Design review of an antibody Fv against a Plagiorchiida dynein light chain

The target is a dynein light chain from Plagiorchiida, possibly one domain of the full protein: MPAPVLQKTDMSQDLTKEATKRIQELMDQLKDPQRVGLQLKQEFDKVHGRAWHCVVGRDFHSFISYEKGTFLDVACGDYNFILFKSGSA

The starting design is an antibody Fv: VH: QVQLQESGPGLVKPSETLSVTCTVSGGSINSLDYYWGWIRQPPGKGLEWIGSIVVGVLEKYNPSLKSRVTISVDTSKNQFSLKLSSVTAADTAVYYCARMDISMLTPEPVPSKESLYHWGQGTLVTVSS VL: DIQMTQSPSTLSASVGDSVTITCRASQSISSKLAWYQQKPGKAPKLLIYKASTLDSGVPSRFSGSGSGTEFTLTISSLQPDDFATYYCQQLYSGLFTFGQGTKLEIK

Predicted starting complex, target first:
């Protein structure tokens, strides 16, 4: 599997490292980006509180309102993973 | 206005460890916006990527060098360093440090008046008995 | 690993000519390719990234194209300052591999 490539983040160093490492581990284990995105979102909900979202795909632009300090964009091969937390209403 | 400058030993004996340090001025290395890298070029030959890091997040190394190479960071001195162990004559090269803006990789870069990729001047390290 | 192969290895041309340099990847890298210029005794300089986007301050006579596995750098109306060695680099795999270079010499 291609190594993950960080493309954008406003997360802390620790959170960025956690998320990037986890994307790599899940891609190595599951090898299915759709399953990785779901698993990643579910794990972050449990550990970091709800509500996290993960968008995975090959060629897209995104425009997302997110809670400050929770945005990550990581590429792994042809797939981009966008991870973020939605803000409180 | 960021500037990168390599400093290194000039001459290293075979089997020893080559160490080169990049001093960064005009900006902080403690940032998630950049890949900090090392590239080398044997005299008269092409460029070879050695490795790159995002400070505190990830490190990637050329697989052919991975067992012998480490990149380290000293944020208090605004420096990052390359160590390459067990050197041979094949490791004789000009060693460059570099900063790559991660917006080179994103679909939506903000226009900038300065280059997204900055190189140091390079330092020659010769491996010889 | 992704291997990057440039052609030709050496190219001779005159001031005012237009030239094309090719870079091929061993597997698809999407458009994640950069081009660099290097003059003797100097550090390389970024010209183009994302296959076709000019870096700040690079003259418009430089252009890049391609996606997937085949990429080109075109230099129109060569100037004396353009005689240098050119490198491509893939930025797809996190292992940022360079091509072997193309030397552009004055005829």
């Amino acid at each position: 599997m291609p190594a993950p490539v960080l493309q954008k983040t406003d997360m802390s160093q620790d959170l960025t490292k956690e998320a990037t490492k986890r994307i790599q581990e899940l891609m190595d284990q599951l090898k299915d980006p759709q399953r990785v995105g779901l698993q990643l979102k579910q794990e972050f909900d449990k550990v970091h509180g709800r509500a996290w979202h993960c968008v995975v795909g090959r060629d897209f632009h995104s425009f997302i309102s997110y809670e400050k300090g929770t945005f990550l964009d990581v590429a792994c091969g042809d797939y981009n993973f966008i991870l973020f937390k939605s803000g409180s209403a | 206005q960021v500037q990168l400058q390599e400093s290194g030993p000039g001459l290293v004996k075979p089997s020893e460890t080559l160490s080169v340090t990049c001093t960064v001025s005009g900006g902080s290395i403690n940032s998630l916006d950049y890949y900090w890298g090392w590239i080398r070029q044997p005299p008269g030959k092409g460029l070879e990527w050695i490795g790159s890091i995002v400070v505190g997040v990830l490190e990637k190394y050329n697989p052919s060098l991975k067992s012998r190479v480490t990149i380290s960071v000293d944020t208090s001195k605004n420096q990052f360093s390359l160590k390459l162990s067990s050197v041979t004559a094949a490791d004789t090269a000009v060693y460059y440090c570099a900063r790559m803006d991660i917006s080179m990789l994103t679909p939506e870069p903000v226009p900038s008046k300065e280059s997204l990729y900055h190189w140091g001047q390079g330092t020659l390290v010769t491996v010889s008995s | 690993d992704i291997q990057m192969t440039q052609s030709p290895s050496t190219l001779s041309a005159s001031v005012g000519d237009s030239v094309t340099i090719t870079c091929r990847a061993s597997q698809s890298i999407s458009s994640k390719l950069a081009w660099y210029q290097q003059k003797p005794g100097k550090a390389p300089k970024l010209l183009i990234y994302k296959a076709s986007t000019l870096d700040s301050g690079v003259p418009s006579r430089f252009s890049g194209s391609g996606s997937g596995t085949e990429f080109t750098l075109t230099i129109s109306s060569l100037q004396p300052d353009d005689f240098a060695t050119y490198y491509c680099q893939q930025l797809y795999s996190g292992l940022f591999t360079f091509g072997q270079g193309t030397k552009l010499e004055i005829k």

The site lies mostly near the target's N terminus. It runs from Pro2 along a strand, Val5 to Thr9, and onto a helix bearing Gln13, Thr16, Lys17 and Thr20, with the loop residues Gly77 and Asp78 nearby. The antibody's heavy chain (HC) meets the strand and helix, while its light chain (LC) reaches Gln7 and the loop. Residues without an HC or LC label belong to the target, and numbering is sequential along each chain.

All structures and binding effects here come from evaluating computer models of the interface, and none is measured. Each step is compared with the parent sequence, meaning the best design up to that point.

Step 1 is LC Y92F in CDR-L3. LC Tyr92 rests against Gly77 and Asp78 and hydrogen bonds to both the backbone and side chain of Asp78. The replacement is predicted to be neutral, and the parent sequence stays. Phenylalanine keeps the packing without the hydrogen bonds, which suggests that the ring matters more than its hydroxyl.

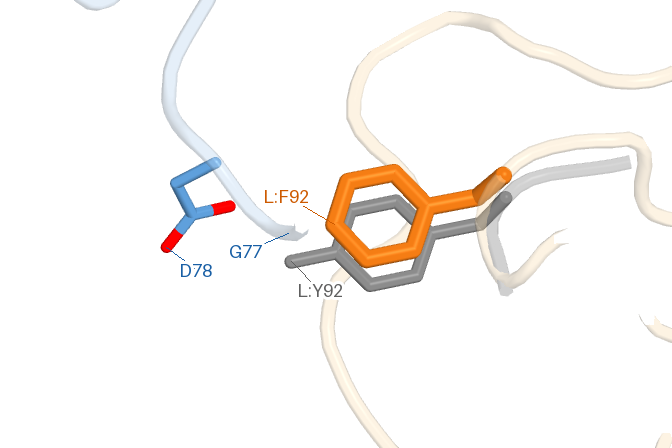
LC Y92F beside target Gly77 and Asp78, with the old side chain in gray, the new one in orange and target residues in blue. These views use one predicted model apiece and draw its polar contacts as dashes; some don't hold up in repeat predictions, and the text doesn't count them.

Step 2 makes HC N30D in CDR-H1, where the asparagine hydrogen bonds to Gln13. Computed binding goes up, and the replacement enters the parent sequence. The aspartate only grazes Gln13, so direct contacts do not explain the gain. Its negative charge may suit a helix face that also carries Lys17.

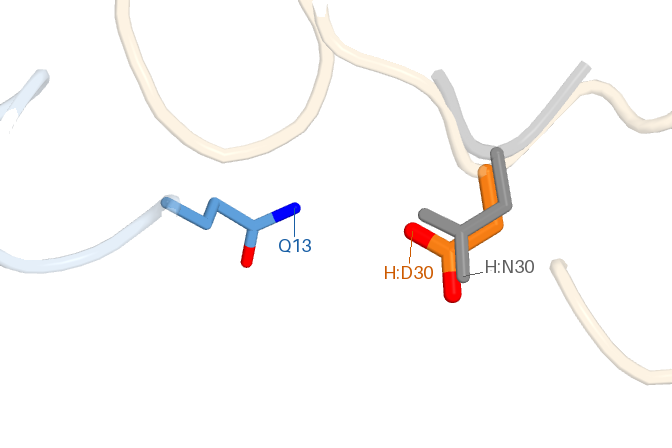
HC N30D with target Gln13.

Step 3 tries HC I102L in CDR-H3, replacing an isoleucine that lies against Gln7. Predicted binding is reduced, so the isoleucine stays. Leucine touches Leu6 as well as Gln7, and LC Tyr92 picks up Pro2. These added contacts give no reason for the decline, though moving the side chain's branch point may alter the fit in this particular loop setting.

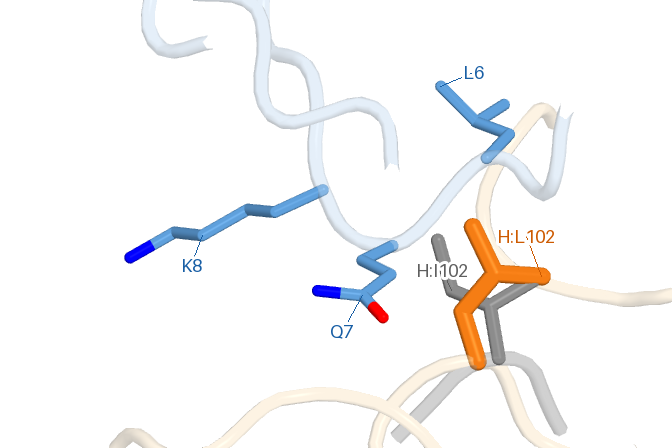
HC I102L with target Leu6, Gln7 and Lys8.

In step 4, HC T106R replaces a CDR-H3 threonine that is only just in reach of Gln7. The change is predicted to be deleterious and is not kept. The arginine packs against Val5 and Gln7 and hydrogen bonds to the Leu6 backbone, but the antibody shifts on the target. HC Asp30 gains a salt bridge to Lys17, HC Leu32 trades Thr9 and Gln13 for Leu6 and Thr16, and HC Tyr35 loses its own bond to the Leu6 backbone. In this background, the rearrangement probably costs more than the arginine supplies.

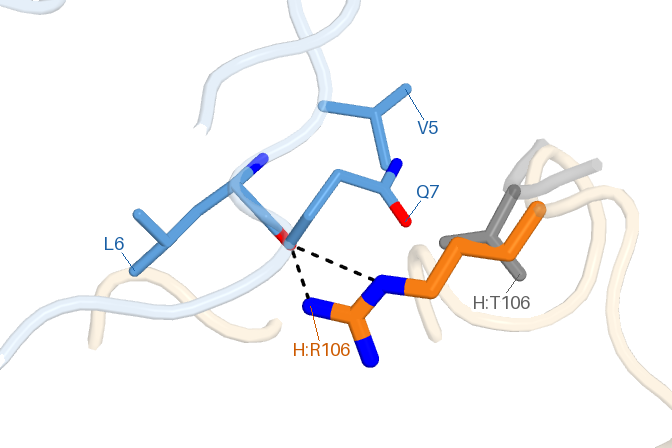
HC T106R with target Val5, Leu6 and Gln7, the old binder laid onto the new pose.

Step 5 is HC K60S in CDR-H2, where the lysine leans on Ala3. Predicted binding is improved, and the serine is carried forward. It makes no lasting contact itself, but LC Gly94 now forms a backbone-to-backbone hydrogen bond with Ala3, and LC Leu95 packs against the same residue. Removing the long, charged side chain seems to let the target's N terminus settle against CDR-L3.

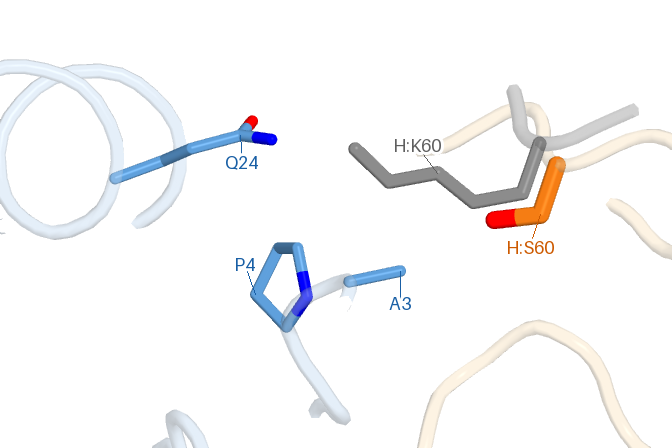
HC K60S with target Ala3, Pro4 and Gln24.

Step 6 introduces HC P107R at a CDR-H3 proline that brushes Gln7 and Asp73. Predicted binding is unchanged, and the proline remains. The arginine forms a salt bridge with Asp73, packs against Phe60 and Asn80, and hydrogen bonds to Asn80 and the Phe60 backbone. The cost of desolvating and ordering a flexible side chain, along with the loss of proline's rigidity, may cancel these gains.

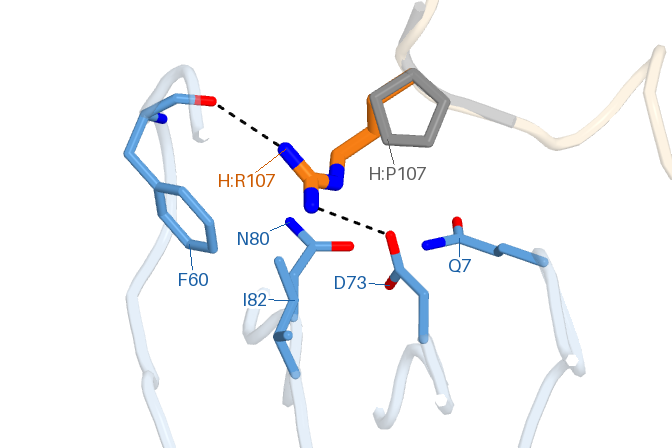
HC P107R with target Gln7, Phe60, Asp73, Asn80 and Ile82.

Step 7 combines HC V55Y, HC V57I and LC L95R. In CDR-H2, the backbone of HC Val55 hydrogen bonds to Gln13 and HC Val57 sits on Thr16 and Lys17, while LC Leu95 touches Ala3. Computed binding goes down, and none of the three is kept. HC Tyr55 packs against Gln13 without the backbone bond, HC Ile57 spreads over Gln13, Thr16, Lys17 and Thr20, and LC Arg95 finds no stable partner. HC Val54 also loses Leu6, and the bond from LC Gly94 to Ala3 disappears. Wider helix coverage apparently fails to offset these losses, although no single replacement can be blamed.

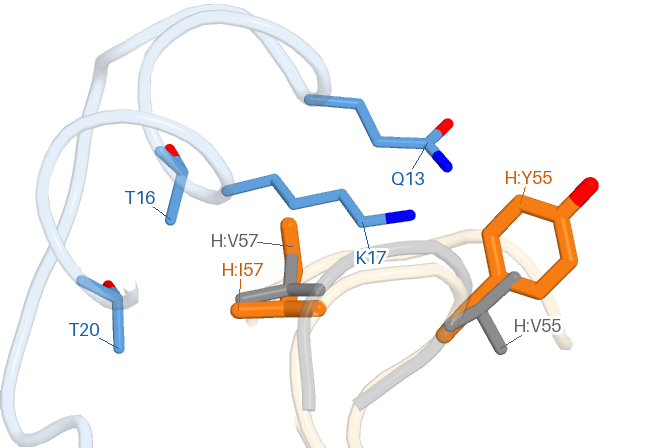
HC V57I and HC V55Y with target Gln13, Thr16, Lys17 and Thr20.

Step 8, LC F96M, replaces a CDR-L3 phenylalanine in faint contact with Val5. It is predicted to be neutral, leaving the parent sequence as it is. Methionine has no consistent contact with the target, so the ring's light touch probably contributes little at this stage.

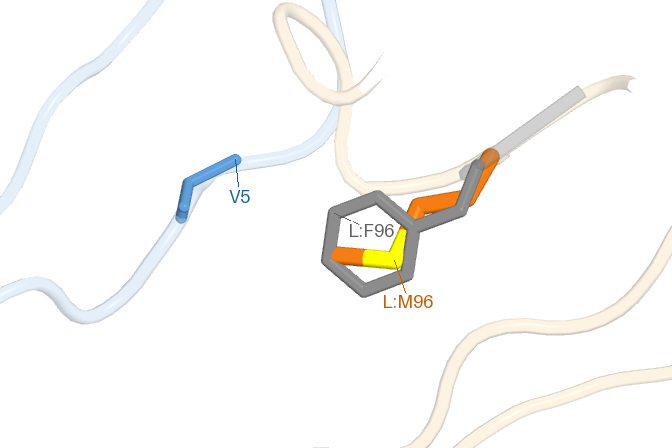
LC F96M with target Val5.

Step 9 groups HC L32S, HC L58I and HC I102L. HC Leu32 in CDR-H1 covers Thr9 and Gln13, HC Leu58 in CDR-H2 rests on Thr20, and HC Ile102 now touches both Leu6 and Gln7. Predicted binding is reduced, and the set is dropped. HC Ile58 and HC Leu102 keep their predecessors' partners, whereas HC Ser32 only skims Leu6, Thr9 and Gln13. New contacts with Gln13 and Gln7 appear elsewhere, but LC Lys32 loses its hydrogen bond to Gln7 and LC Leu95 leaves Ala3. Thinner packing at HC position 32 is a plausible cause, though HC I102L was also unfavorable alone in step 3.

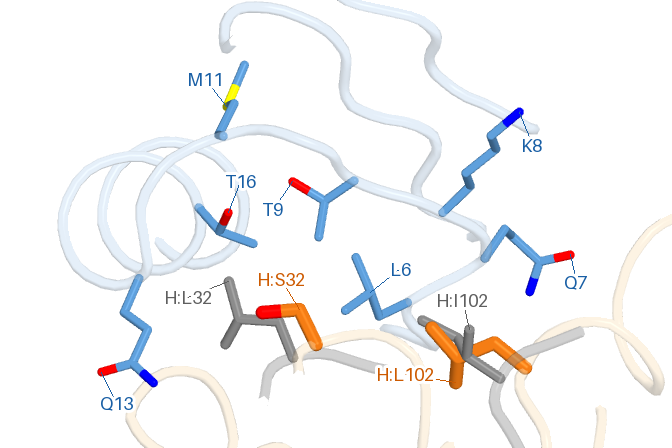
HC L32S and HC I102L with target Leu6 to Thr9, Met11, Gln13 and Thr16.

Step 10 makes HC G56S, HC L58E and LC L95H. HC Gly56 just reaches Gln13 and Lys17, HC Leu58 packs against Thr20, and LC Leu95 against Ala3. Computed binding goes down sharply, so the parent sequence stands. The variant cannot be placed reliably on the target, leaving no contacts to interpret. Losing a flexible glycine or making two hydrophobic contacts polar could each contribute.

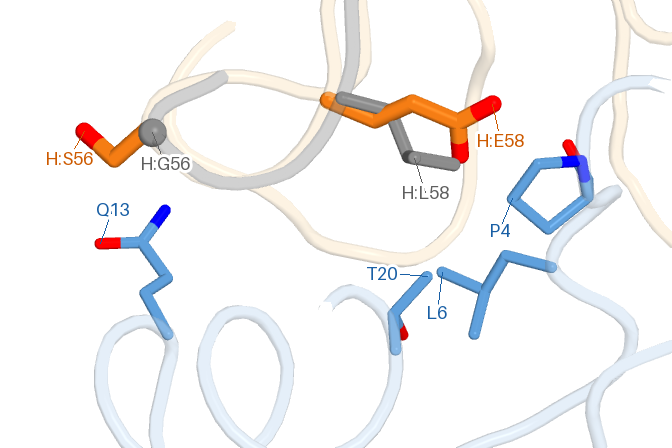
HC L58E and HC G56S with target Pro4, Leu6, Gln13 and Thr20.

Step 11 is HC I102K, at the isoleucine lying over Leu6 and Gln7. The replacement is predicted to be strongly deleterious and is discarded. Lysine touches the same residues, and HC Thr106 gains packing on Gln7, so lost contacts are not the explanation. A likelier one is an unpaired positive charge beside hydrophobic Leu6 and close to Lys8.

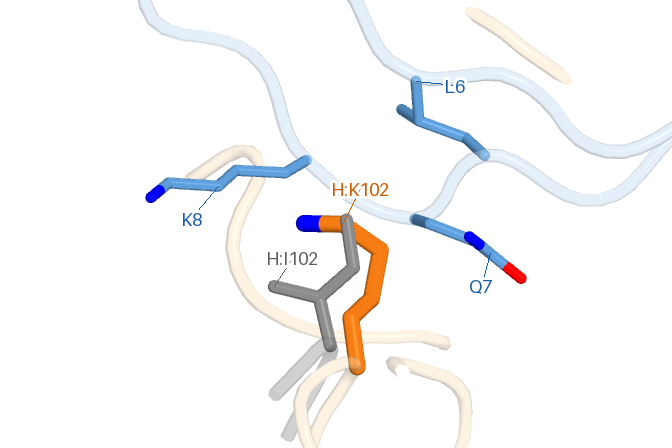
HC I102K with target Leu6, Gln7 and Lys8.

Step 12 brings together HC L58G, HC I102H and LC F96G. The original side chains contact Thr20, the Leu6 and Gln7 pair, and, marginally, Val5, respectively. Predicted binding is greatly reduced, and nothing is carried forward. No dependable binding geometry emerges. Removing two hydrophobic side chains and making a third polar may take away too much support, but their shares cannot be separated.

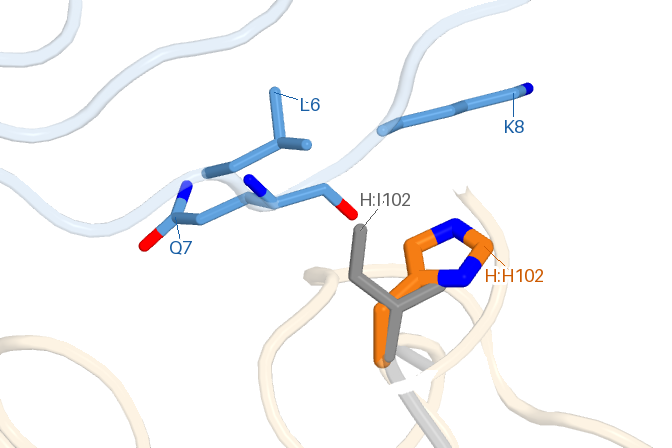
HC I102H with target Leu6, Gln7 and Lys8, the variant laid onto the earlier design's pose.

Step 13 tests HC V57H, where the valine sits on Thr16 and Lys17. Computed binding goes down steeply, and valine is retained. Histidine packs against Thr9 and Thr16 and hydrogen bonds to the Met11 backbone. Meanwhile HC Leu32 and HC Val55 lose their hold on Gln13, and HC Leu58 comes off Thr20. The larger, polar ring seems to gain its bond by unseating its neighbors from the helix.

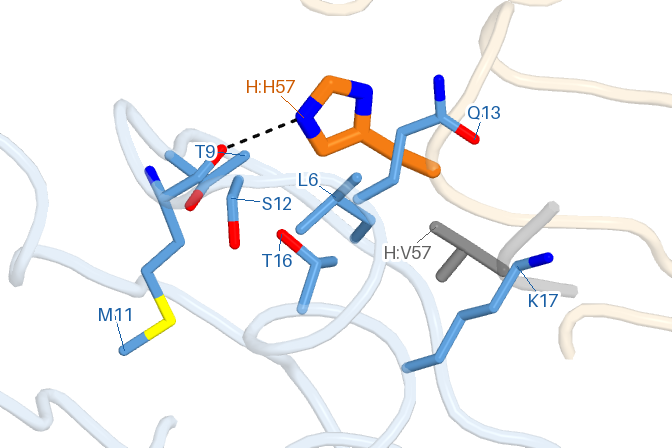
HC V57H with target Leu6, Thr9, Met11 to Gln13, Thr16 and Lys17.

Step 14 consists of HC L32G, HC L105H and HC T106K. HC Leu32 covers Thr9 and Gln13, HC Leu105 lies along Val5 and Gln7, and HC Thr106 now hydrogen bonds to the Gln7 backbone. The combination is predicted to be strongly deleterious and is set aside. HC Gly32 scarcely reaches Leu6 and Thr9, HC His105 keeps the leucine's partners, and HC Lys106 swaps the backbone bond for packing on Gln7 and a salt bridge to Asp73. Other HC residues gain contacts with Gln13 and Lys8. As in step 9, shrinking HC Leu32 accompanies a decline, but either CDR-H3 replacement may share responsibility.

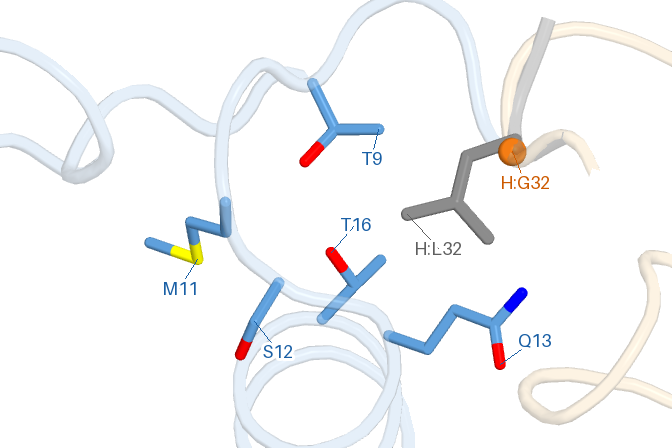
HC L32G with target Thr9, Met11, Ser12, Gln13 and Thr16.

In step 15, HC I102P replaces the isoleucine on Leu6 and Gln7. Predicted binding is much reduced, and the parent sequence is kept. Proline touches only Gln7, LC Lys32 loses its bond to Gln7, and LC Leu95 loses Ala3, although other HC residues add packing on Val5, Gln7 and Thr16. Proline is probably too short to cover Leu6, and its constrained backbone may distort CDR-H3.

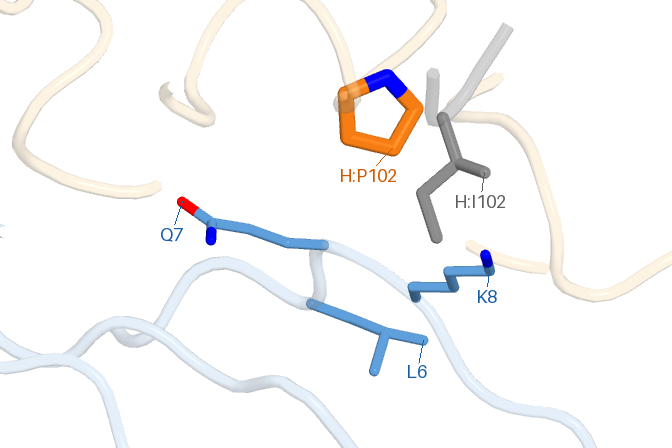
HC I102P with target Leu6, Gln7 and Lys8.

Step 16 combines HC G56P, HC I102V and LC L91V. HC Gly56 grazes Gln13 and Lys17, HC Ile102 packs against Leu6 and Gln7, and LC Leu91 lightly touches Val5. Computed binding goes down by a wide margin, and all three are dropped. The modelled complex is too uncertain to show contacts. Proline may be incompatible with the CDR-H2 turn, and the shorter side chains may leave gaps, but neither effect is isolated.

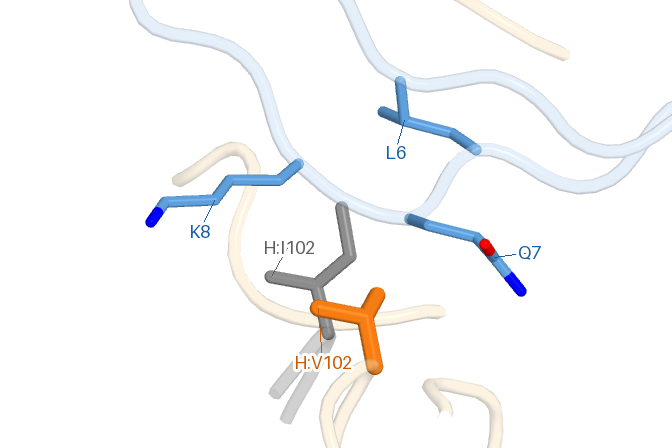
HC I102V with target Leu6, Gln7 and Lys8.

Step 17 is HC D30L, replacing the aspartate at the edge of contact with Gln13. It is predicted to be strongly deleterious, so aspartate stays. Leucine touches Gln13 just as lightly, and the contacts do not account for the drop. The order of aspartate, then asparagine, then leucine suggests a preference for polarity, and especially negative charge, at this position.

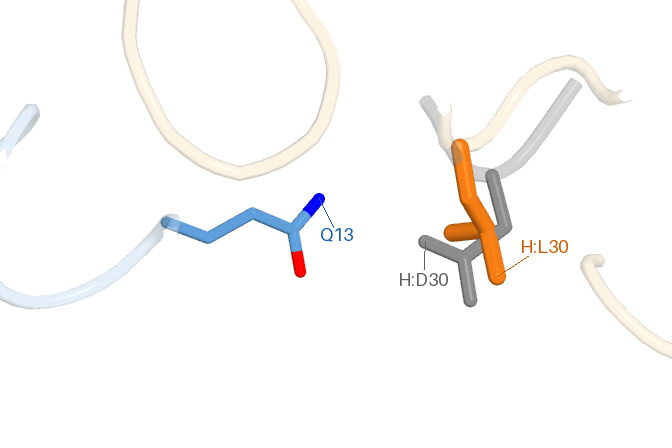
HC D30L with target Gln13.

Step 18 makes HC I102L, HC T106R and HC L116P, all in CDR-H3. HC Ile102 packs against Leu6 and Gln7, HC Thr106 bonds to the Gln7 backbone, and HC Leu116 has no regular target contact. The set is predicted to be beneficial and becomes the parent sequence. HC Leu102 keeps both partners, HC Arg106 retains the backbone bond while adding packing on Gln7, and HC Pro116 stays clear of the target. HC Val57 gains Gln13 and LC Phe96 settles on Val5, while LC Lys32 loses its bond to Gln7. The first two replacements were each unfavorable alone, before HC K60S was present. Their pairing, that serine or a loop reshaped by proline could explain the reversal, so none can be credited individually.

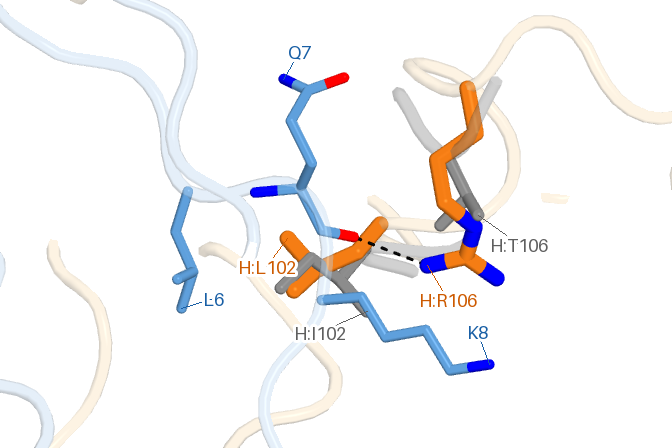
HC I102L and HC T106R with target Leu6, Gln7 and Lys8.

The best design overall carries HC N30D, K60S, I102L, T106R and L116P with an unchanged LC. Its predicted binding is greatly improved over the start, and its interface is modelled with confidence. Its sequence is: VH: QVQLQESGPGLVKPSETLSVTCTVSGGSIDSLDYYWGWIRQPPGKGLEWIGSIVVGVLESYNPSLKSRVTISVDTSKNQFSLKLSSVTAADTAVYYCARMDLSMLRPEPVPSKESPYHWGQGTLVTVSS VL: DIQMTQSPSTLSASVGDSVTITCRASQSISSKLAWYQQKPGKAPKLLIYKASTLDSGVPSRFSGSGSGTEFTLTISSLQPDDFATYYCQQLYSGLFTFGQGTKLEIK

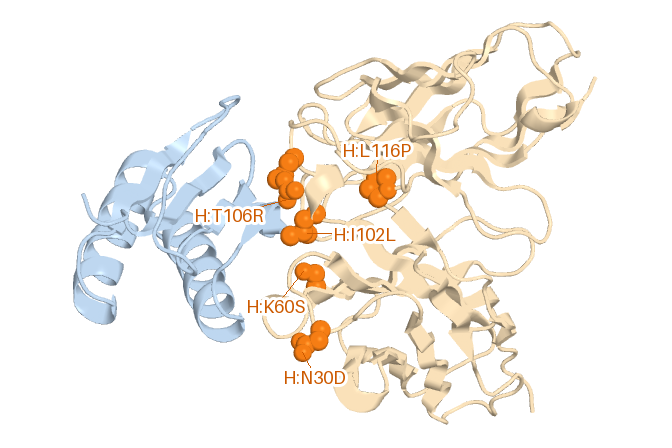
The whole final complex, with the target in pale blue, the binder in pale orange and side chains that differ from the start as orange spheres.

For this target, the predictions favor hydrophobic cover along Val5, Leu6 and Gln7, supplied by HC Tyr35, HC Val54, HC Leu102 and HC Leu105. Hydrogen bonds to the target backbone accompany it, from LC Gly94 to Ala3, HC Tyr35 to Leu6 and HC Arg106 to Gln7. Toward the helix, they favor aliphatic side chains, with HC Leu32 on Thr9 and Gln13, HC Val57 on Gln13 and Thr16, and HC Leu58 on Thr20. HC position 30 does best with aspartate, and HC position 60 with a small residue that leaves room near Ala3. At LC position 92, either tyrosine or phenylalanine serves against Gly77 and Asp78.

HC position 102 is best kept as isoleucine or leucine, depending on the surrounding sequence, and arginine at HC position 106 is favored only in the final combination. The predictions argue against lysine or proline at HC 102, histidine at HC 57 and leucine at HC 30. Shrinking HC Leu32 or replacing HC Gly56 also looks risky, though both were tried only alongside other replacements. Reaching for a salt bridge to Asp73 brings no predicted gain, and added polar contacts are not favored when they displace the existing packing.